# Binder mutations against a Bombilactobacillus GCN5-related N-acetyltransferase

The target is a GCN5-related N-acetyltransferase from Bombilactobacillus, and the sequence used may represent one domain of it. The binder is a 71-residue miniprotein.

Target sequence: MPLIYLRPSQKTDVPAIMAILTKAKKLLAADQIDQWQNGYPNVEQIQADIQQQISWVLMVNQTIAATAALMLTPEPTYRDIRQGHWHNSQPYATIHRIAVDPQLRGQRLSTILLSNLVTVGLQQQRFNFRVDTHPQNLRMQHVVQQAGFQKRGEIKVTDGLRWAYELNLPVIKA

Starting binder sequence: MKVELDFSDEEDIERFLKEAEKYSGNGKVDKEIFEAYMELVRESGDIDTFLAFFEYLKYYGGEDFNFVIKQ

A model of the two together, with the target as the first chain:
């Protein structure tokens, strides 16, 4: 049974993270989804996420199998949600740049990645989580729905429309 | 002169790694990230890792970048 755990990304993880992103970009292109086809996410973005201490990797034994950013500051593009509304205005965390190595059976690892990120967010006093994905990205839509996220509306990012999802957890009193 | 590469071809991979050494300590690429790339590509043999390294050198390598992927 493999050891699976989440840890902060390190600068020396950048090559493995970029290899996973390269695989993810190829899958998006193969599905004719125009997300991540203009160089983003790039090394500069991943280095910035690491510098801001928001970059994470999911380990399967000694192999980096997945990555994401857990952003604890407000996401400006989420202010102008349309065709719906966020159900909670309290502090939230946003999960960005989610990618799982497709050669490592993505659905199971995606669930573990999101579960661990939610746990990290809870320790940072975030009980609400937000994520967005491309309307044609059926795999990511399924992953976030299986993790308990619900669609809340639409947002516009630089290169198009995204569907917005939210997970609202109960606040547990001390 | 351009170095033409097919990352499914072991000879082209070896040529790429040999030519990529010119970036070691050249002041343009981050030394720690470059060395981590070299270690990973030598151990993994994964074509997507070679492609990621190719794109890294393309973006940061400046005028010294002379690689091209074969059609």
């Amino acid at each position: 049974m493999p050891l699976i755990y989440l840890r902060p990304s390190q600068k020396t993880d950048v090559p493995a993270i970029m290899a996973i992103l390269t695989k993810a970009k190829k899958l998006l292109a193969a599905d004719q989804i125009d997300q991540w086809q203009n160089g983003y996410p790039n090394v500069e973005q991943i280095q910035a996420d690491i510098q801001q201490q928001i970059s994470w990797v999911l380990m399967v034994n000694q192999t980096i199998a997945a990555t994401a950013a857990l952003m604890l500051t407000p996401e400006p593009t989420y202010r102008d949600i349309r065709q719906g509304h966020w159900h909670n205005s309290q502090p939230y965390a946003t999960i960005h740049r989610i990618a799982v190595d497709p050669q490592l059976r993505g659905q199971r690892l995606s669930t573990i990645l999101l579960s661990n990120l939610v746990t990290v967010g809870l320790q940072q006093q975030r009980f609400n989580f937000r994520v967005d994905t491309h309307p044609q990205n059926l795999r990511m839509q399924h992953v976030v729905q299986q993790a308990g996220f619900q669609k809340r509306g639409e947002i516009k990012v630089t290169d198009g429309l995204r569907w917005a999802y939210e997970l609202n957890l109960p606040v547990i009193k001390a | 002169m351009k170095v033409e590469l097919d990352f499914s071809d072991e000879e082209d991979i070896e040529r790429f790694l040999k030519e990529a050494e010119k970036y070691s300590g050249n002041g343009k690429v981050d030394k720690e990230i470059f060395e981590a790339y070299m270690e990973l590509v030598r151990e993994s043999g994964d074509i997507d890792t070679f492609l990621a390294f190719f794109e890294y050198l393309k973006y940061y390598g400046g005028e010294d970048f002379n690689f091209v992927i074969k059609q």

The site is a helical surface of the target. It includes the nonpolar V14, P15, A16, M18, A19 and V43, the polar T12, T22 and Q47, the lysines K11, K23 and K26, and the acidic E44. The binder faces it with its second and third helices and nearby loops.

All structures and binding effects described here are computed rather than measured, and they may be mistaken. Each variant is built on the running best, initially the starting design, and compared with it.

## E to R at position 32 and D to V at position 48

Mutating E to R at position 32 together with D to V at position 48 is expected to hurt greatly. Binder E32 originally lies against target K11 and T12, while binder D48 touches T22, K23 and K26 and forms a salt bridge with K26. The variant has no reliable pose. Both mutations remove negative charge beside target lysines, a plausible cause, although their effects cannot be separated.

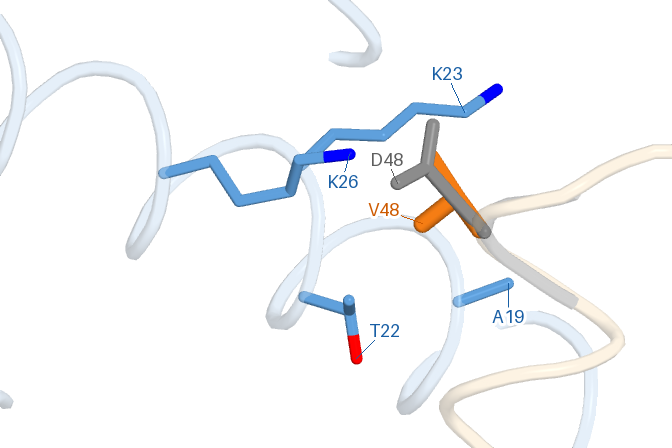
D to V at position 48, overlaid on the earlier pose near A19, T22, K23 and K26, with the old side chain gray, the new one orange and target residues blue. Each close-up shows one of several predicted models, with close polar atoms joined by dashes; the description keeps to bonds found in a majority of the models.

## D to L at position 30 and A to L at position 52

The variant with D to L at position 30 and A to L at position 52 underperforms severely in silico. In the running best, the binder's loop residue D30 pairs with target K11, and A52 in helix 3 rests on target M18. The mutated binder cannot be placed with confidence. Loss of the salt bridge, crowding near M18, or both could be responsible.

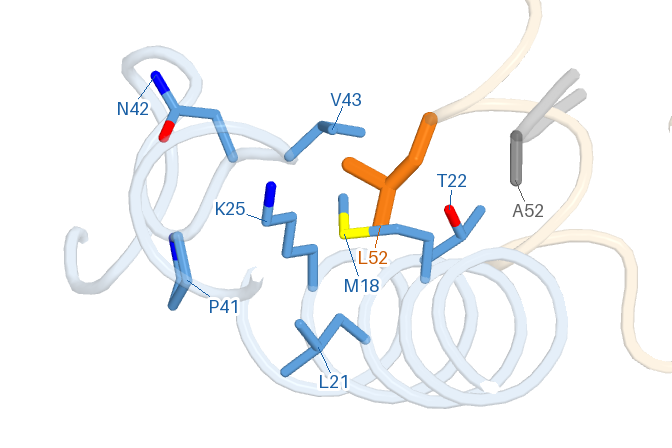
A to L at position 52, overlaid on the earlier pose near target M18, T22 and V43.

## A to D at position 52

On its own, A to D at position 52 is expected to hurt. The aspartate trades alanine's contact with target M18 for a hydrogen bond to T22. Elsewhere, binder E32 leaves T12, L40 leaves A16, and D46 loses its salt bridge to K23. The new hydrogen bond apparently does not repay the cost of putting a charge beside a nonpolar methionine.

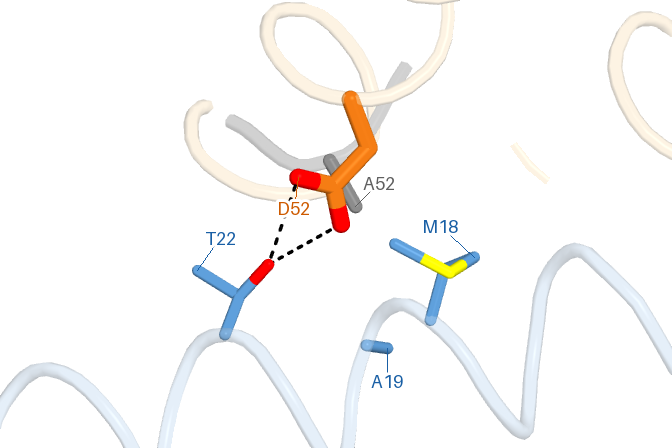
A to D at position 52, beside target M18, A19 and T22.

## L to M at position 40 and D to E at position 48

Combining L to M at position 40 with D to E at position 48 is expected to hurt substantially. Binder L40 covers target P15 and A16, and D48 pairs with K26, but the variant yields no dependable pose. Since both mutations preserve chemical class, side-chain length or shape may matter at one or both positions.

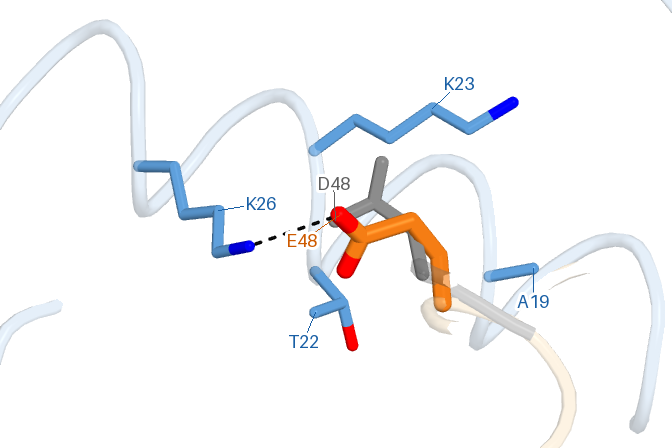
D to E at position 48, beside target A19, T22, K23 and K26.

## Y to F at position 37

With Y to F at position 37, the variant outperforms the starting design in silico and becomes the running best. Both rings pack against target P15, so the contact itself does not explain the gain. Phenylalanine lacks the hydroxyl, which is costly to bury without a partner, and may therefore suit this nonpolar patch better.

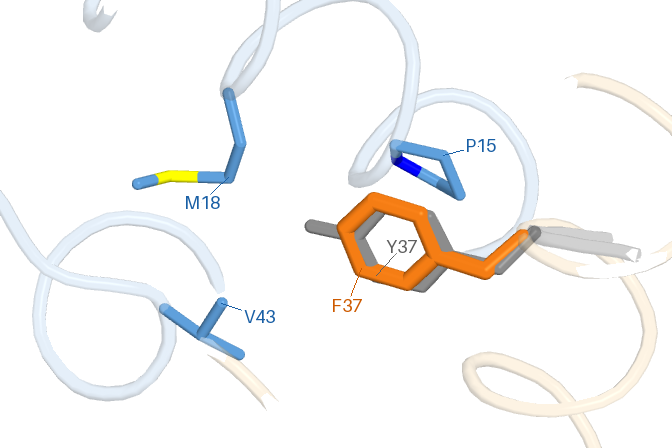
Y to F at position 37, beside target P15, M18 and V43.

## E to W at position 32 and F to I at position 37

A variant carrying E to W at position 32 and F to I at position 37 underperforms by a wide margin in silico. In the running best, binder E32 now forms a salt bridge with target K11, while F37 lies on P15. The mutations remove both the charge and the phenyl ring, and no credible pose remains. This comparison alone cannot apportion the loss.

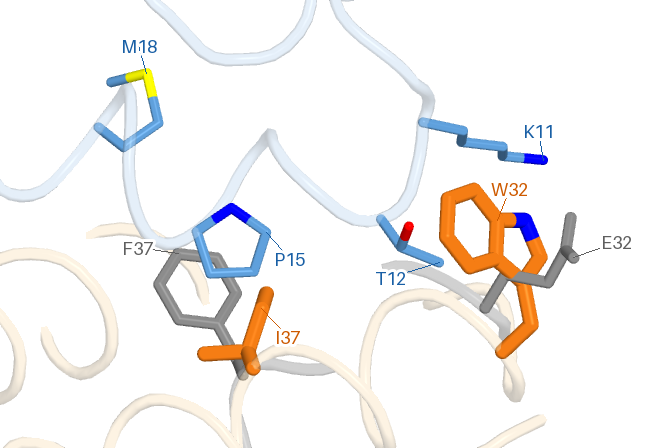
E to W at position 32 and F to I at position 37, overlaid on the earlier pose near target K11, T12, P15 and M18.

## E to Y at position 32

Mutating E to Y at position 32 is expected to hurt considerably. Glutamate both touches target K11 and complements its charge, whereas the tyrosine variant has no trustworthy placement. A bulky neutral ring seems a poor substitute for an acid beside this lysine.

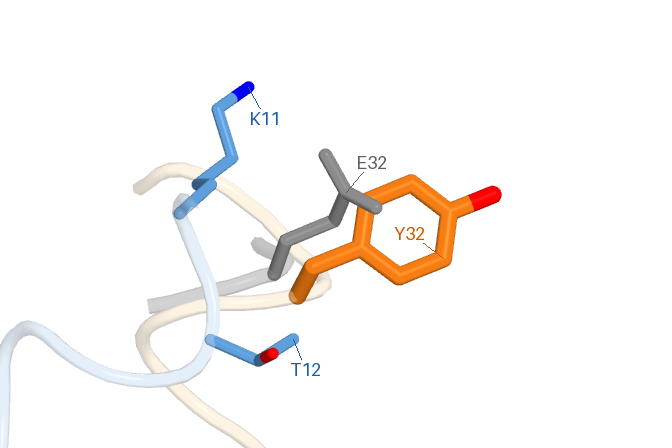
E to Y at position 32, beside target K11 and T12.

## I to S at position 33

In silico, I to S at position 33 underperforms heavily. Binder I33 sits against target K11, V14 and Q47, and with serine the complex is no longer confidently modelled. The small polar side chain probably cannot fill the space between the valine and the aliphatic portions of the lysine and glutamine.

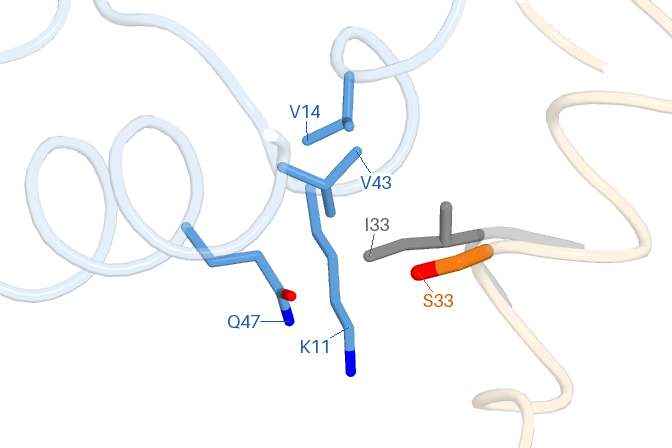
I to S at position 33, overlaid on the earlier pose near target K11, V14, V43 and Q47.

## F to I at position 37

Made alone, F to I at position 37 is expected to hurt greatly. The binder loses the ring that rests on target P15, and its pose becomes uncertain. Isoleucine is also hydrophobic, which suggests that shape matters: a flat aromatic face can stack on proline as a branched chain cannot.

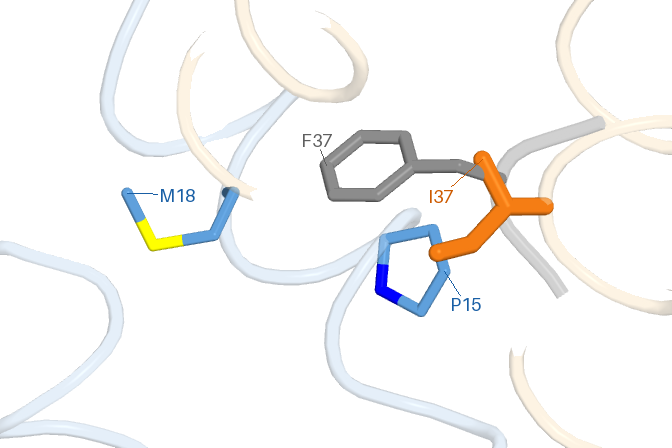
F to I at position 37, beside target P15 and M18.

## E to Q at position 32

The variant with E to Q at position 32 underperforms the running best in silico. Glutamine packs against target K11 and T12 but cannot form glutamate's salt bridge with K11. Because the two side chains are nearly the same size, the loss points to the negative charge.

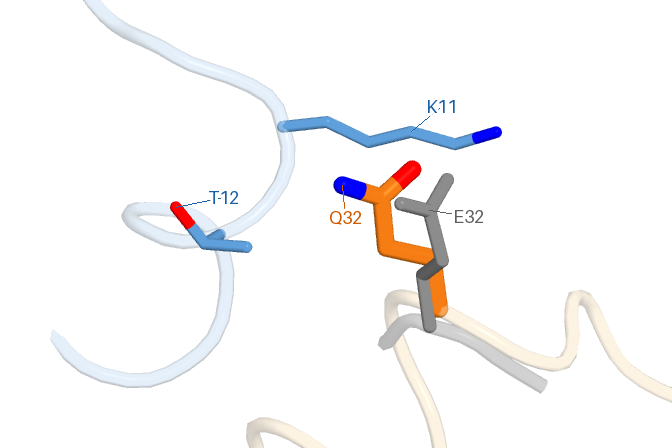
E to Q at position 32, beside target K11 and T12.

## S to A at position 24 and L to I at position 51

Together, S to A at position 24 and L to I at position 51 are expected to help, and both enter the running best. Position 24, in helix 1, has no persistent target contact with either residue. Binder L51 only grazes target T22 and K26, whereas I51 settles against T22.

The wider interface also shifts. Binder I33 gains target V43, and F37 gains M18 and V43, while the contacts of A36 with T12, D46 with K23 and Y60 with V43 disappear. Fuller nonpolar packing may explain the gain, but this variant cannot assign it to either mutation.

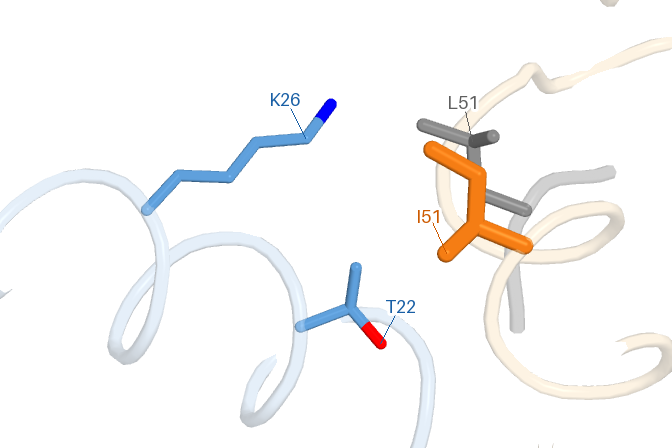
L to I at position 51, beside target T22 and K26.

## F to M at position 37

A change from F to M at position 37 is expected to hurt severely. Binder F37 now spans target P15, M18 and V43, and the methionine variant has no reliable pose. A narrow, flexible chain presumably covers this patch less well than a rigid ring.

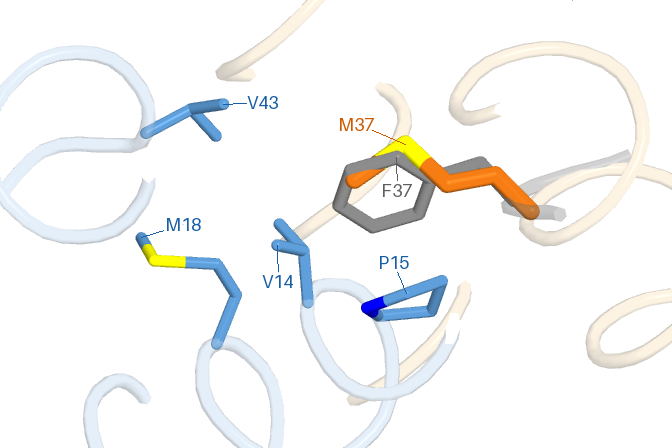
F to M at position 37, beside target V14, P15, M18 and V43.

## E to W at position 32

As a single mutation, E to W at position 32 underperforms by a large margin in silico. Tryptophan still touches target K11, but glutamate's salt bridge and its contact with T12 are gone. Added bulk again appears unable to compensate for the missing charge.

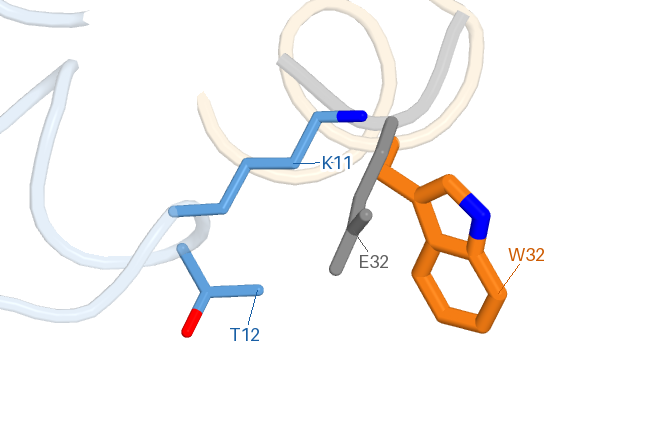
E to W at position 32, beside target K11 and T12.

## I to L at position 51

Reverting I to L at position 51, with A24 retained, is expected to hurt. Both isomers contact target T22 here, so the contacts leave the difference unexplained. The comparison does support a contribution from isoleucine itself, perhaps through its branching close to the backbone.

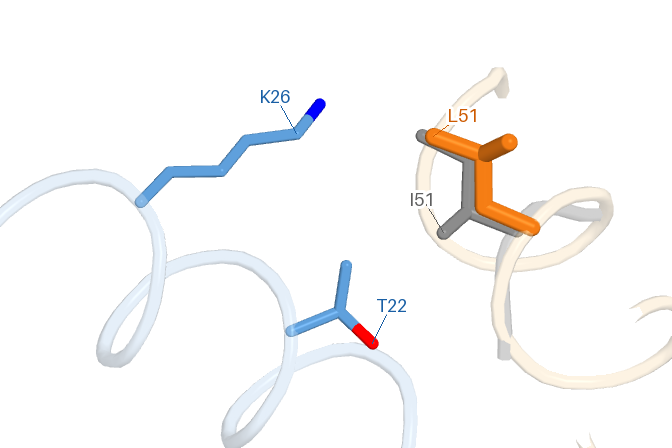
I to L at position 51, beside target T22 and K26.

## F to L at position 37

With F to L at position 37, the binder underperforms sharply in silico. Phenylalanine's packing on target P15, M18 and V43 gives way to an uncertain pose. Leucine thus joins isoleucine and methionine in suggesting that this position needs an aromatic ring as well as hydrophobicity.

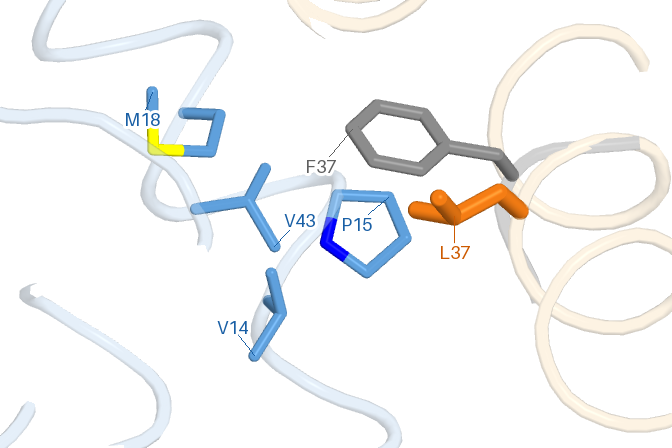
F to L at position 37, overlaid on the earlier pose near target V14, P15, M18 and V43.

## I to K at position 51

Mutating I to K at position 51 is expected to hurt a great deal. The contact with target T22 is replaced by a positive charge close to target K26, and binder I33 and F37 both lose V43. Binder D46 regains its salt bridge with K23, D48 packs on K26 and Y59 touches E44, but these gains seem insufficient to offset the repulsion and lost nonpolar packing.

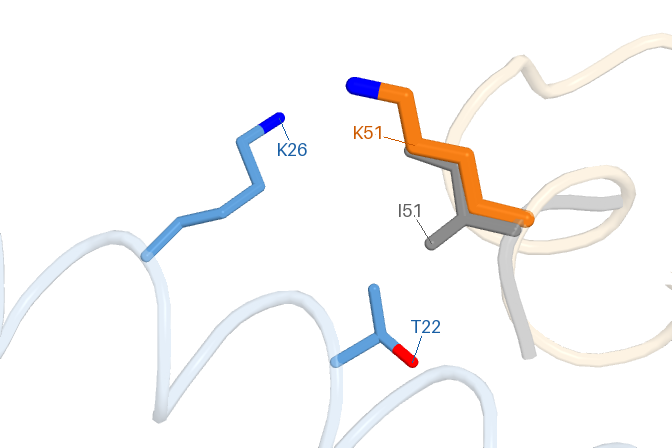
I to K at position 51, beside target T22 and K26.

## F to I at position 7

The variant with F to I at position 7 outperforms the running best in silico and replaces it. Neither side chain at this binder loop position keeps contact with the target, so the interface offers no direct explanation. An effect on the binder's own fold is possible.

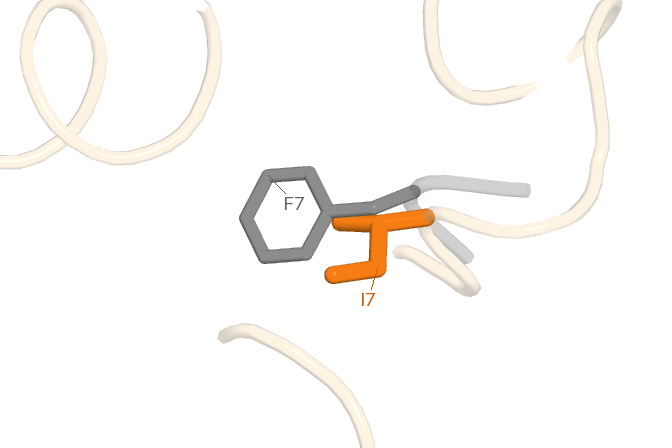
F to I at position 7, with no target residue near enough to be drawn.

## E to F at position 19 and I to V at position 47

Pairing E to F at position 19 with I to V at position 47 is expected to make little difference, and neither mutation is kept. Binder position 19 has no lasting target contact before or after, and both residues at position 47 merely brush target K26. Their marginal role at the interface is consistent with the neutral result.

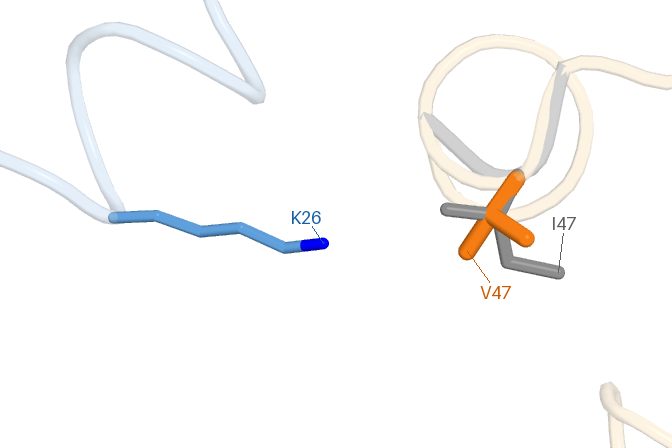
I to V at position 47, beside target K26.

## The final design

The best design overall carries F to I at position 7, S to A at position 24, Y to F at position 37 and L to I at position 51. It far outperforms the starting design in silico, and its interface is predicted with confidence.

Final binder sequence: MKVELDISDEEDIERFLKEAEKYAGNGKVDKEIFEAFMELVRESGDIDTFIAFFEYLKYYGGEDFNFVIKQ

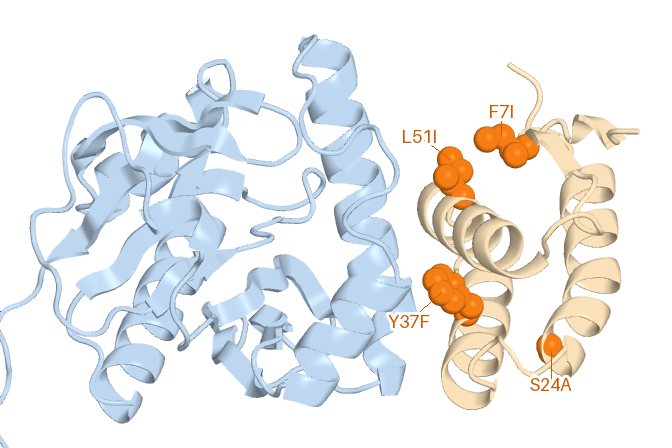
The final complex, with the target pale blue, the binder pale orange and the side chains that differ from the start as orange spheres.

## What the target wants from a binder

The predictions favor a nonpolar center flanked by acidic residues. At the center, binder position 37 does best with phenylalanine against target P15, M18 and V43, and position 33 needs a substantial hydrophobic side chain, here isoleucine, against K11, V14, V43 and Q47. Isoleucine is preferred at position 51, on T22, and alanine over aspartate at position 52, on M18. Binder A36, L40 and Y56 complete the packing, although none is varied alone.

At the edges, the predictions favor glutamate at position 32, opposite target K11. Binder D30 and D48 pair with K11 and K26 and seem worth retaining, though the evidence comes only from double mutations. The substitutions to avoid are neutral residues at position 32, especially bulky ones, aliphatic replacements for the ring at 37, small polar or charged residues in the nonpolar center, and positive charge beside the target's lysines.